Student: The target is Cas6/Cse3/CasE, a type I-E CRISPR-associated protein from Nocardia. Where does our 70-residue minibinder sit on it?

Target: MMLWLTRIEPNPANTAVRVELRNAVRMHQRVMSLIPGALGDSPRRQAGLLYRIDENRSGTHILIQSTQEPDLTAIPPAYGTTAVRNLTPLLDALEPGMTVHYRLAGNAVKRLGRTSPNAGKLVALRGEQISRWWITRAPACGLHLETLDATPIGYIRGQRPNSDPNARVRHAVTRFDGIAVVTDPHELRRAVRAGVGHGKSHGCGLLSLAPAR

Starting binder: MLELIDSMIFMFEILVDDDDDDDKEFLEKFKEVFETFKKMKDKSEMKEVIEEFQRKFPPSFIEKALKELQ

Co-folded model of the target and the binder:
């Protein structure tokens, strides 16, 4: 199975960029436009689409991962500078004992138990529970974490046109960065392709890897 | 043919803090090796650069990347 990553360095003067960076429902539509053949009941999952917005000193990067080759001609004129790479060789090269950089924008939540008045509802984790969220999940993803920097980013927000306030997207997001050792490359490839945790349609769950020093 | 190295550079650029001088130096050296291999007729010149990369990257990643270059 192929894996593609598209990096967009968006043009902040572009109106669609400014709207879409502030509305995850609109960004989701942008992301989906790269895979026009992704139709049916779960098109995001069928296309393997995940994305993340990275803010760094050089600016904003929109990172879009897919299991199908993206159609870059779907990106509007003057939206940004784009690059795409096939990540399949990187994933196929993973072996136990390798050290990797990782990054994940995670929606660190817990589901309320059956004895709660709000049983089944997802609520944002707080404080040290945020780091524990990733620490407890990383082993099942085939990673042994050596370092972990947790940077709360705030909330990913979105609203559909004419939307009921109860239909708004609001995901608490923490960026997890660090060094990890690969313990199970099969589980790691699965987690990278499928994503980690909730909020996958709206900028959470993309686990990215790079070689580590 | 060099897709592994290309994907490693791409992801390193994305994830590694571009304010760290050691990371910047490492990335520039790795890109230099990659550009040299794209022009490759003679691999003997690359021994010292490859050995430097082996000291800086996890050996298993470098071994796989070097097999792709051979």
């Amino acid at each position: 199975m192929m894996l593609w990553l598209t990096r967009i360095e968006p043009n902040p003067a572009n109106t669609a960029v400014r709207v879409e960076l502030r509305n995850a429902v609109r960004m989701h539509q942008r992301v989906m436009s790269l895979i026009p053949g992704a139709l049916g009941d779960s098109p995001r999952r069928q296309a393997g689409l995940l994305y993340r917005i990275d803010e760094n000193r050089s600016g904003t990067h929109i990172l879009i991962q897919s299991t199908q080759e993206p159609d870059l001609t779907a990106i509007p004129p003057a939206y940004g500078t784009t690059a795409v790479r096939n990540l399949t060789p990187l994933l196929d090269a993973l072996e136990p004992g390798m050290t990797v950089h990782y990054r994940l924008a995670g929606n660190a939540v817990k589901r309320l138990g059956r004895t709660s008045p709000n049983a089944g509802k997802l609520v944002a984790l707080r404080g040290e529970q945020i780091s524990r969220w990733w620490i407890t999940r990383a082993p099942a993803c085939g990673l042994h974490l050596e370092t972990l920097d947790a940077t709360p980013i705030g909330y990913i927000r979105g609203q559909r046109p004419n939307s009921d306030p109860n239909a708004r997207v609001r995901h608490a997001v923490t960026r997890f960065d660090g060094i990890a050792v690969v313990t199970d490359p099969h589980e790691l490839r699965r987690a990278v392709r499928a994503g980690v945790g909730h909020g996958k349609s709206h900028g959470c769950g993309l686990l990215s890897l790079a070689p580590a020093r | 043919m060099l897709e592994l190295i290309d994907s490693m550079i791409f992801m390193f650029e994305i994830l590694v803090d571009d304010d760290d001088d050691d990371d910047k130096e490492f990335l520039e050296k790795f890109k230099e090796v990659f550009e040299t291999f794209k022009k490759m007729k003679d691999k003997s010149e690359m021994k010292e650069v490859i050995e430097e990369f082996q000291r800086k990257f996890p050996p298993s990643f470098i071994e796989k990347a070097l097999k792709e270059l051979q």

Tutor: Its first helix lies across target strands and a helix, covering hydrophobic L5, L87, L90 and L209, with arginines nearby. The structures are computed, and every outcome comes from comparing predicted interfaces rather than from measurement. Each round modifies the best design so far, the reference.

Student: How does V16→R alter the way the binder recognises the target?

Tutor: Predicted recognition improves, so this becomes the reference. The loop valine rests against target H101, whereas arginine only grazes target R103. Binder D20 gains a salt bridge to target R213, so the benefit may be indirect.

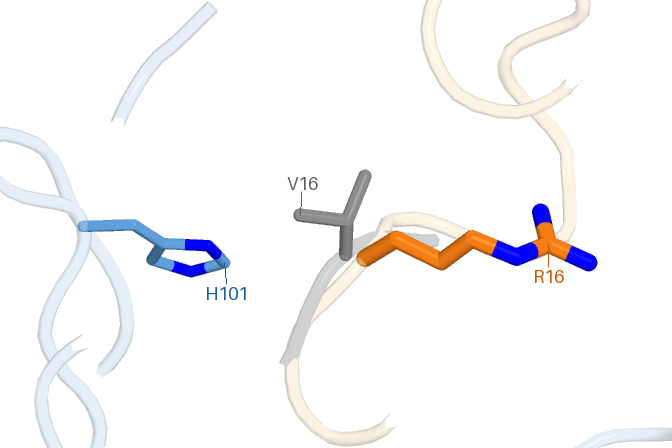
V16→R beside target H101, with the old side chain gray, the new one orange and the target blue. Each close-up shows one of several predicted models, with close polar atoms joined by dashes; the discussion ignores those that don't recur across predictions.

Student: Will the target be bound less tightly after K41→G with P58→D?

Tutor: No, much more tightly in the prediction, and both carry forward. Loop position 41 makes no lasting contact either way. Unlike the proline, binder D58 lies against target M98 and hydrogen-bonds to the backbones of target T99 and A212. Binder Q54 and K56 also gain backbone hydrogen bonds with target R213. Replacing proline frees a backbone NH, which may help, but neither substitution is tested alone.

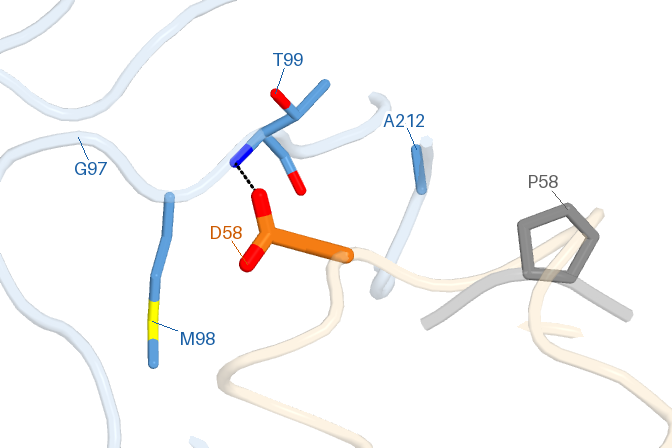
P58→D near target M98, T99 and A212, with the old binder overlaid on the new pose.

Student: Is K64→R an upgrade over the reference for binding?

Tutor: No, it's a large predicted downgrade. In helix 4, arginine keeps the salt bridge to target E95 but loses lysine's packing against target E95 and M98. Its broader tip may fit poorly here.

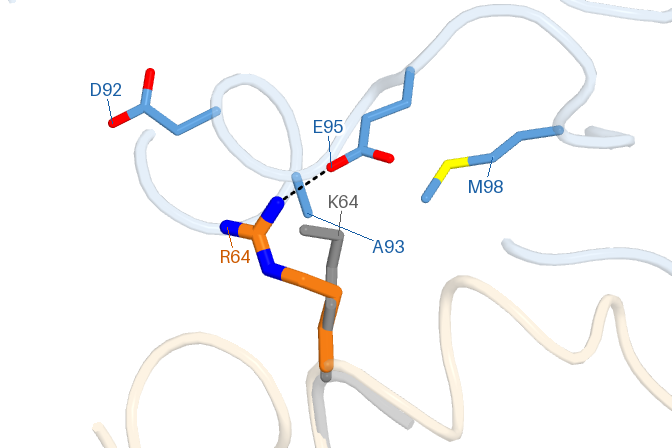
K64→R beside target A93, E95 and M98.

Student: What does T36→K do to recognition?

Tutor: Modelled recognition is essentially unchanged, so the reference stays. Neither residue at this helix 2 position engages the target.

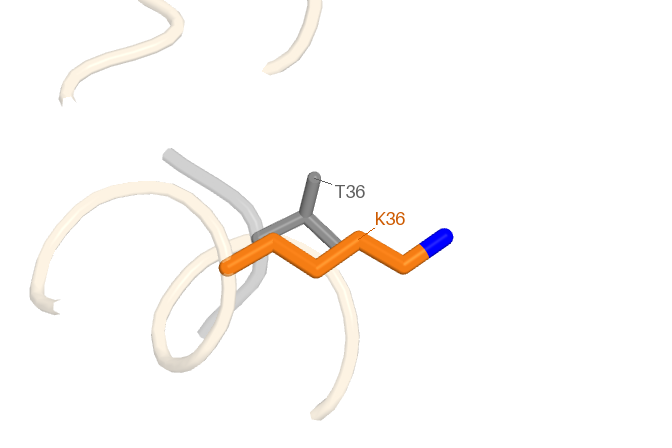
T36→K, with no target residue close enough to draw.

Student: Does F10→Q loosen the hold on the target?

Tutor: Yes, the expected hold is far weaker. This helix 1 phenylalanine nestles among target L5, R7, A83 and R85. With glutamine, the binder cannot be placed reliably, suggesting that a polar amide cannot replace the ring's packing.

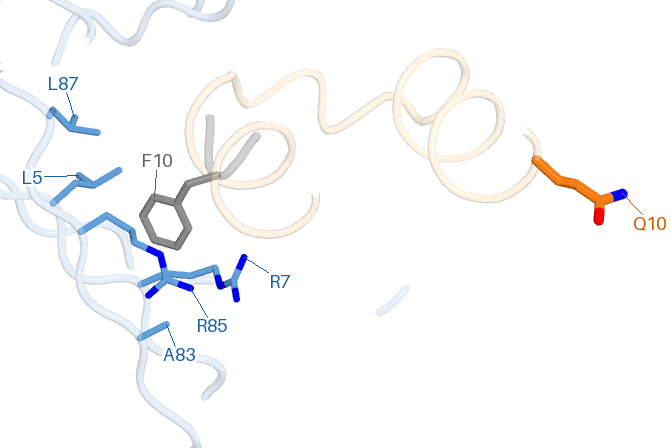
F10→Q overlaid on the earlier pose, near target L5, R7, A83 and R85.

Student: Is K56→I with E68→A an upgrade?

Tutor: No, it's a steep computed downgrade. In helix 3, K56 shares a backbone hydrogen bond with target R213, while isoleucine only brushes target A212 and R213. Position 68, in helix 4, has no stable contact before or after. The lost bond may matter, though the two effects cannot be separated.

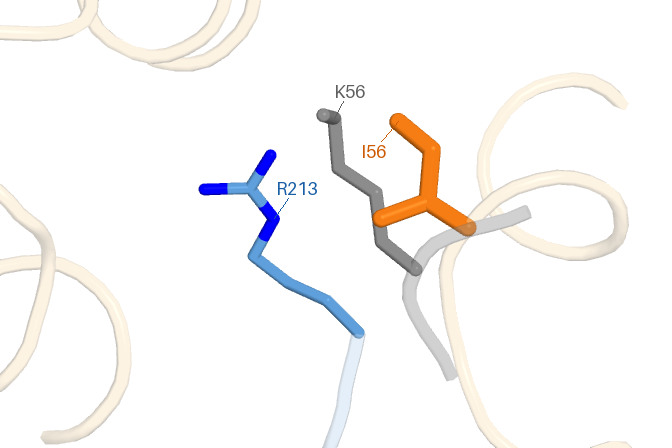
K56→I beside target R213.

Student: How does recognition respond to I14→K?

Tutor: It worsens sharply in the prediction. The helix 1 isoleucine presses against target R7 and L63, and the lysine variant has no dependable placement. A positive charge probably suits neither the leucine nor the arginine.

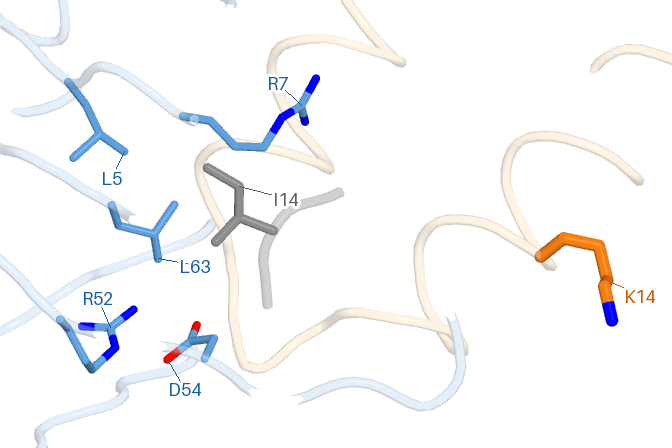
I14→K overlaid on the earlier pose, near target R7 and L63.

Student: Will the target be bound less tightly after F10→H?

Tutor: Yes, far less tightly, by prediction. As with glutamine, no trustworthy arrangement emerges. Histidine is aromatic but smaller and more polar, so the patch around target L5 seems to need more than just a ring.

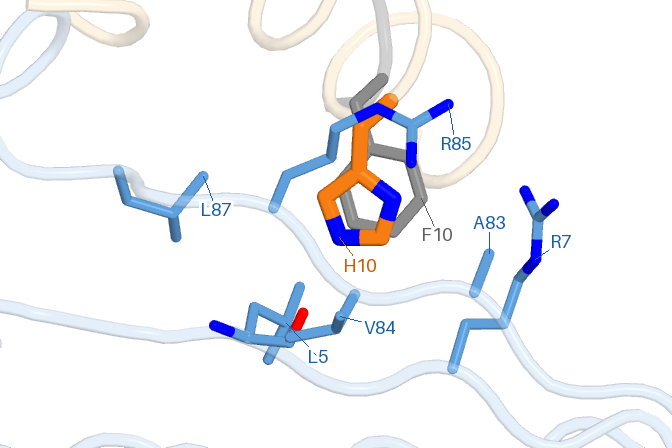
F10→H overlaid on the earlier pose, near target L5, R7, A83 and R85.

Student: Does M8→L upgrade the reference?

Tutor: No, it's a large downgrade in modelled binding. In helix 1, leucine keeps methionine's contact with target P211 and adds target L90. However, binder D6 and I14 lose their packing on target R85 and R7 respectively. The branched side chain may shift the helix.

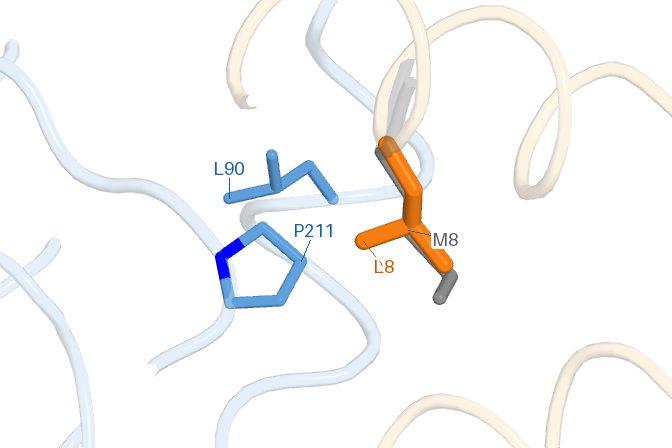
M8→L beside target L90 and P211.

Student: How do K24→V and R55→E together affect recognition?

Tutor: Predicted recognition is much worse. Position 24, in helix 2, has no lasting contact either way, while position 55, in helix 3, loses a glancing touch on target R213. Binder L15 also loses its backbone hydrogen bond to target R103. The contacts don't reveal which substitution is responsible.

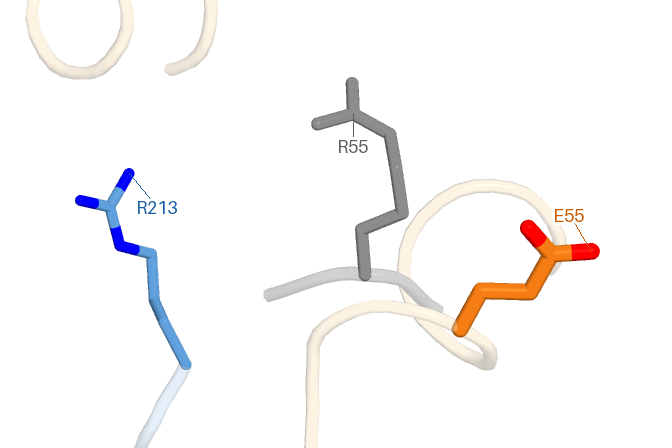
R55→E near target R213.

Student: Is the target held less tightly with D6→S and M8→L?

Tutor: Yes, computed binding is far weaker. In helix 1, serine replaces aspartate's packing and salt bridge on target R85 with a hydrogen bond, and leucine again touches target L90 and P211. Since M8→L fares badly alone, serine's share is unclear.

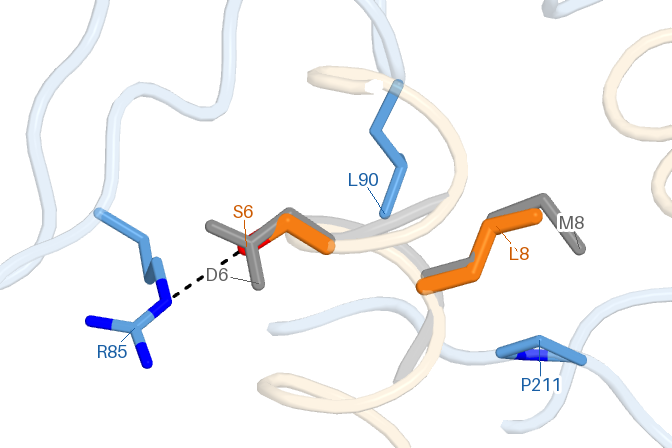
D6→S and M8→L near target R85, L90 and P211.

Student: Would L15→R with K64→L be an upgrade?

Tutor: No, it's a major predicted downgrade, with no reliable binding position. Binder L15, in helix 1, fits against target H101, R103, S208, L209 and A210, and binder K64 pairs with target E95. Forcing a long, charged arginine into the leucine's niche is a plausible cause, but this round doesn't isolate it.

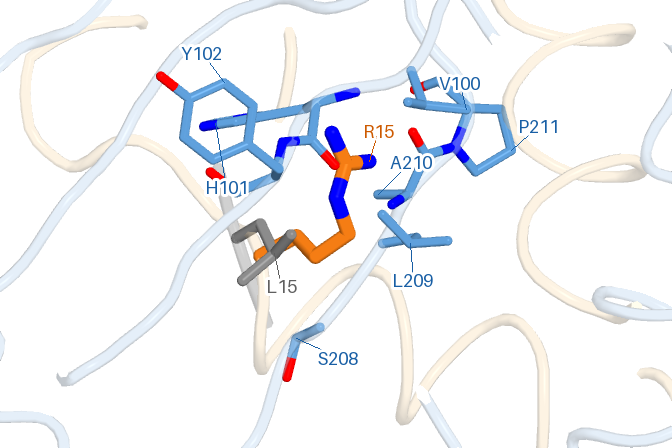
L15→R overlaid on the earlier pose, near target H101, S208, L209 and A210.

Student: How does K64→A alter recognition?

Tutor: Expected recognition is about the same, and the reference keeps its lysine. Alanine gives up the contacts with target A93, E95 and M98, salt bridge included. They therefore seem dispensable, and arginine's earlier penalty probably reflects something it adds, such as bulk.

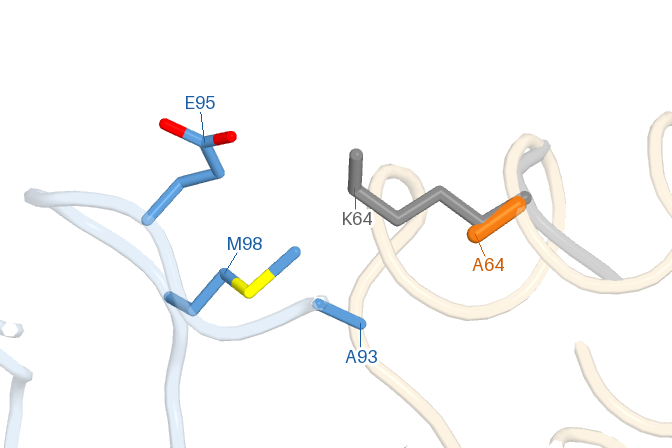
K64→A beside target A93, E95 and M98.

Student: Will binding be looser after F61→R?

Tutor: Yes, it's predicted to be looser. This helix 4 phenylalanine covers target L90, M98, V100 and P211, whereas arginine makes no persistent contact. That nonpolar surface likely offers little to a charged group.

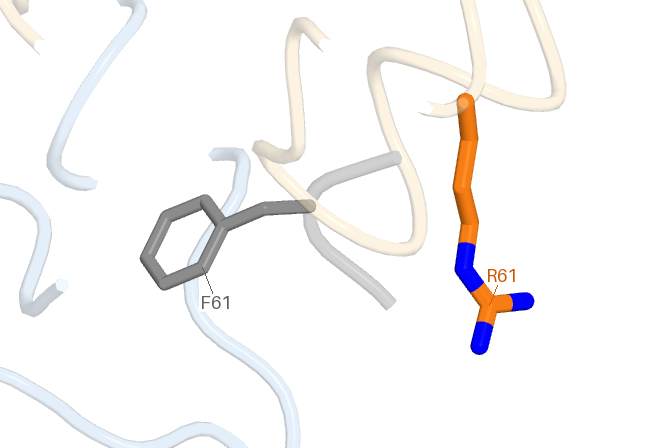
F61→R, with the old binder overlaid on the new pose and no target residue near enough to draw.

Student: Is K31→E an upgrade for binding?

Tutor: Yes, it's a predicted upgrade and becomes the reference. Neither residue at this helix 2 position engages the target, so contacts don't explain the gain.

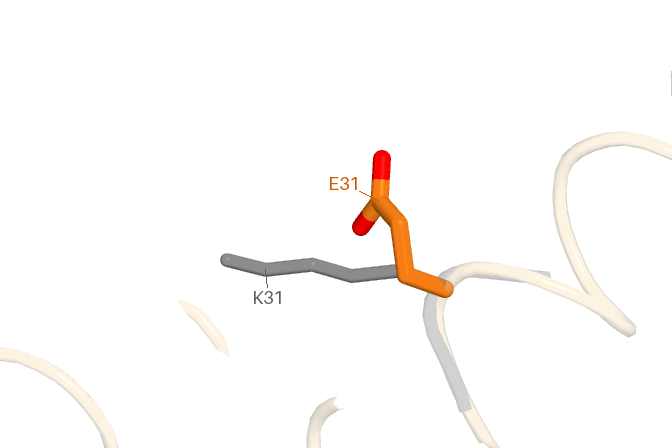
K31→E, with no target residue within drawing range.

Student: What happens to recognition with D21→P?

Tutor: Modelled recognition worsens. Neither residue has a stable target contact, but binder Q54 loses its backbone hydrogen bond to target R213. Proline may disturb helix 2, where this position sits.

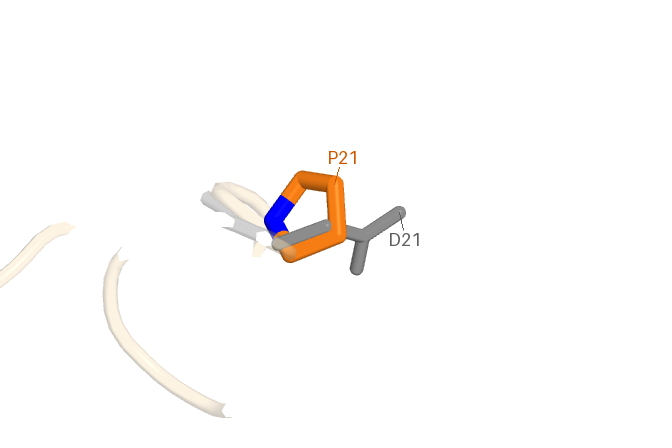
D21→P, with no target residue close enough to show.

Student: Which design comes out best overall?

Tutor: The one carrying V16→R, K31→E, K41→G and P58→D. Its predicted binding is far better than the starting binder's, and its interface is modelled with confidence.

Final binder: MLELIDSMIFMFEILRDDDDDDDKEFLEKFEEVFETFKKMGDKSEMKEVIEEFQRKFDPSFIEKALKELQ

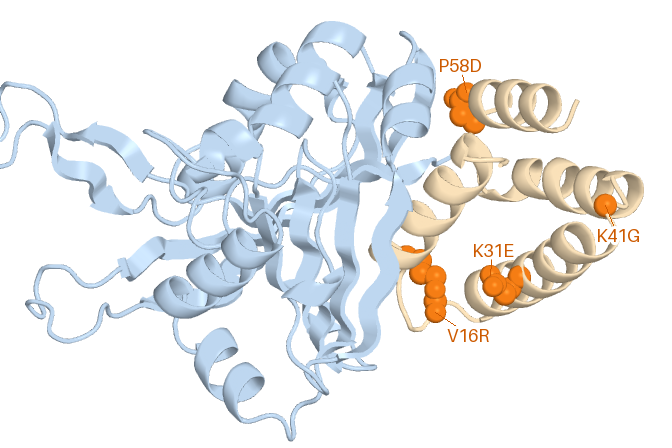
The final complex, with the target pale blue, the binder pale orange and side chains that differ from the start as orange spheres.

Student: So what does this target want from a binder?

Tutor: The predictions favor a hydrophobic face on helix 1, with phenylalanine at 10, a nonpolar side chain such as isoleucine at 14, and methionine over leucine at 8. Binder M11 and L15 also sit in that face, though M11 is never varied and L15 changes only in a pair. Binder F61 extends the nonpolar cover to target M98, V100 and P211.

Around this core, the best model pairs binder D6, E13 and D19 with target R85, R7 and R57 respectively. Binder Q54, K56 and D58 hold the target's C-terminal tail through backbone hydrogen bonds, with aspartate at 58 also reaching target T99. Binder position 64 accepts lysine or alanine.

The predictions argue against polar replacements at binder position 10, positive charge at 14 or 61, arginine at 64 and proline at 21.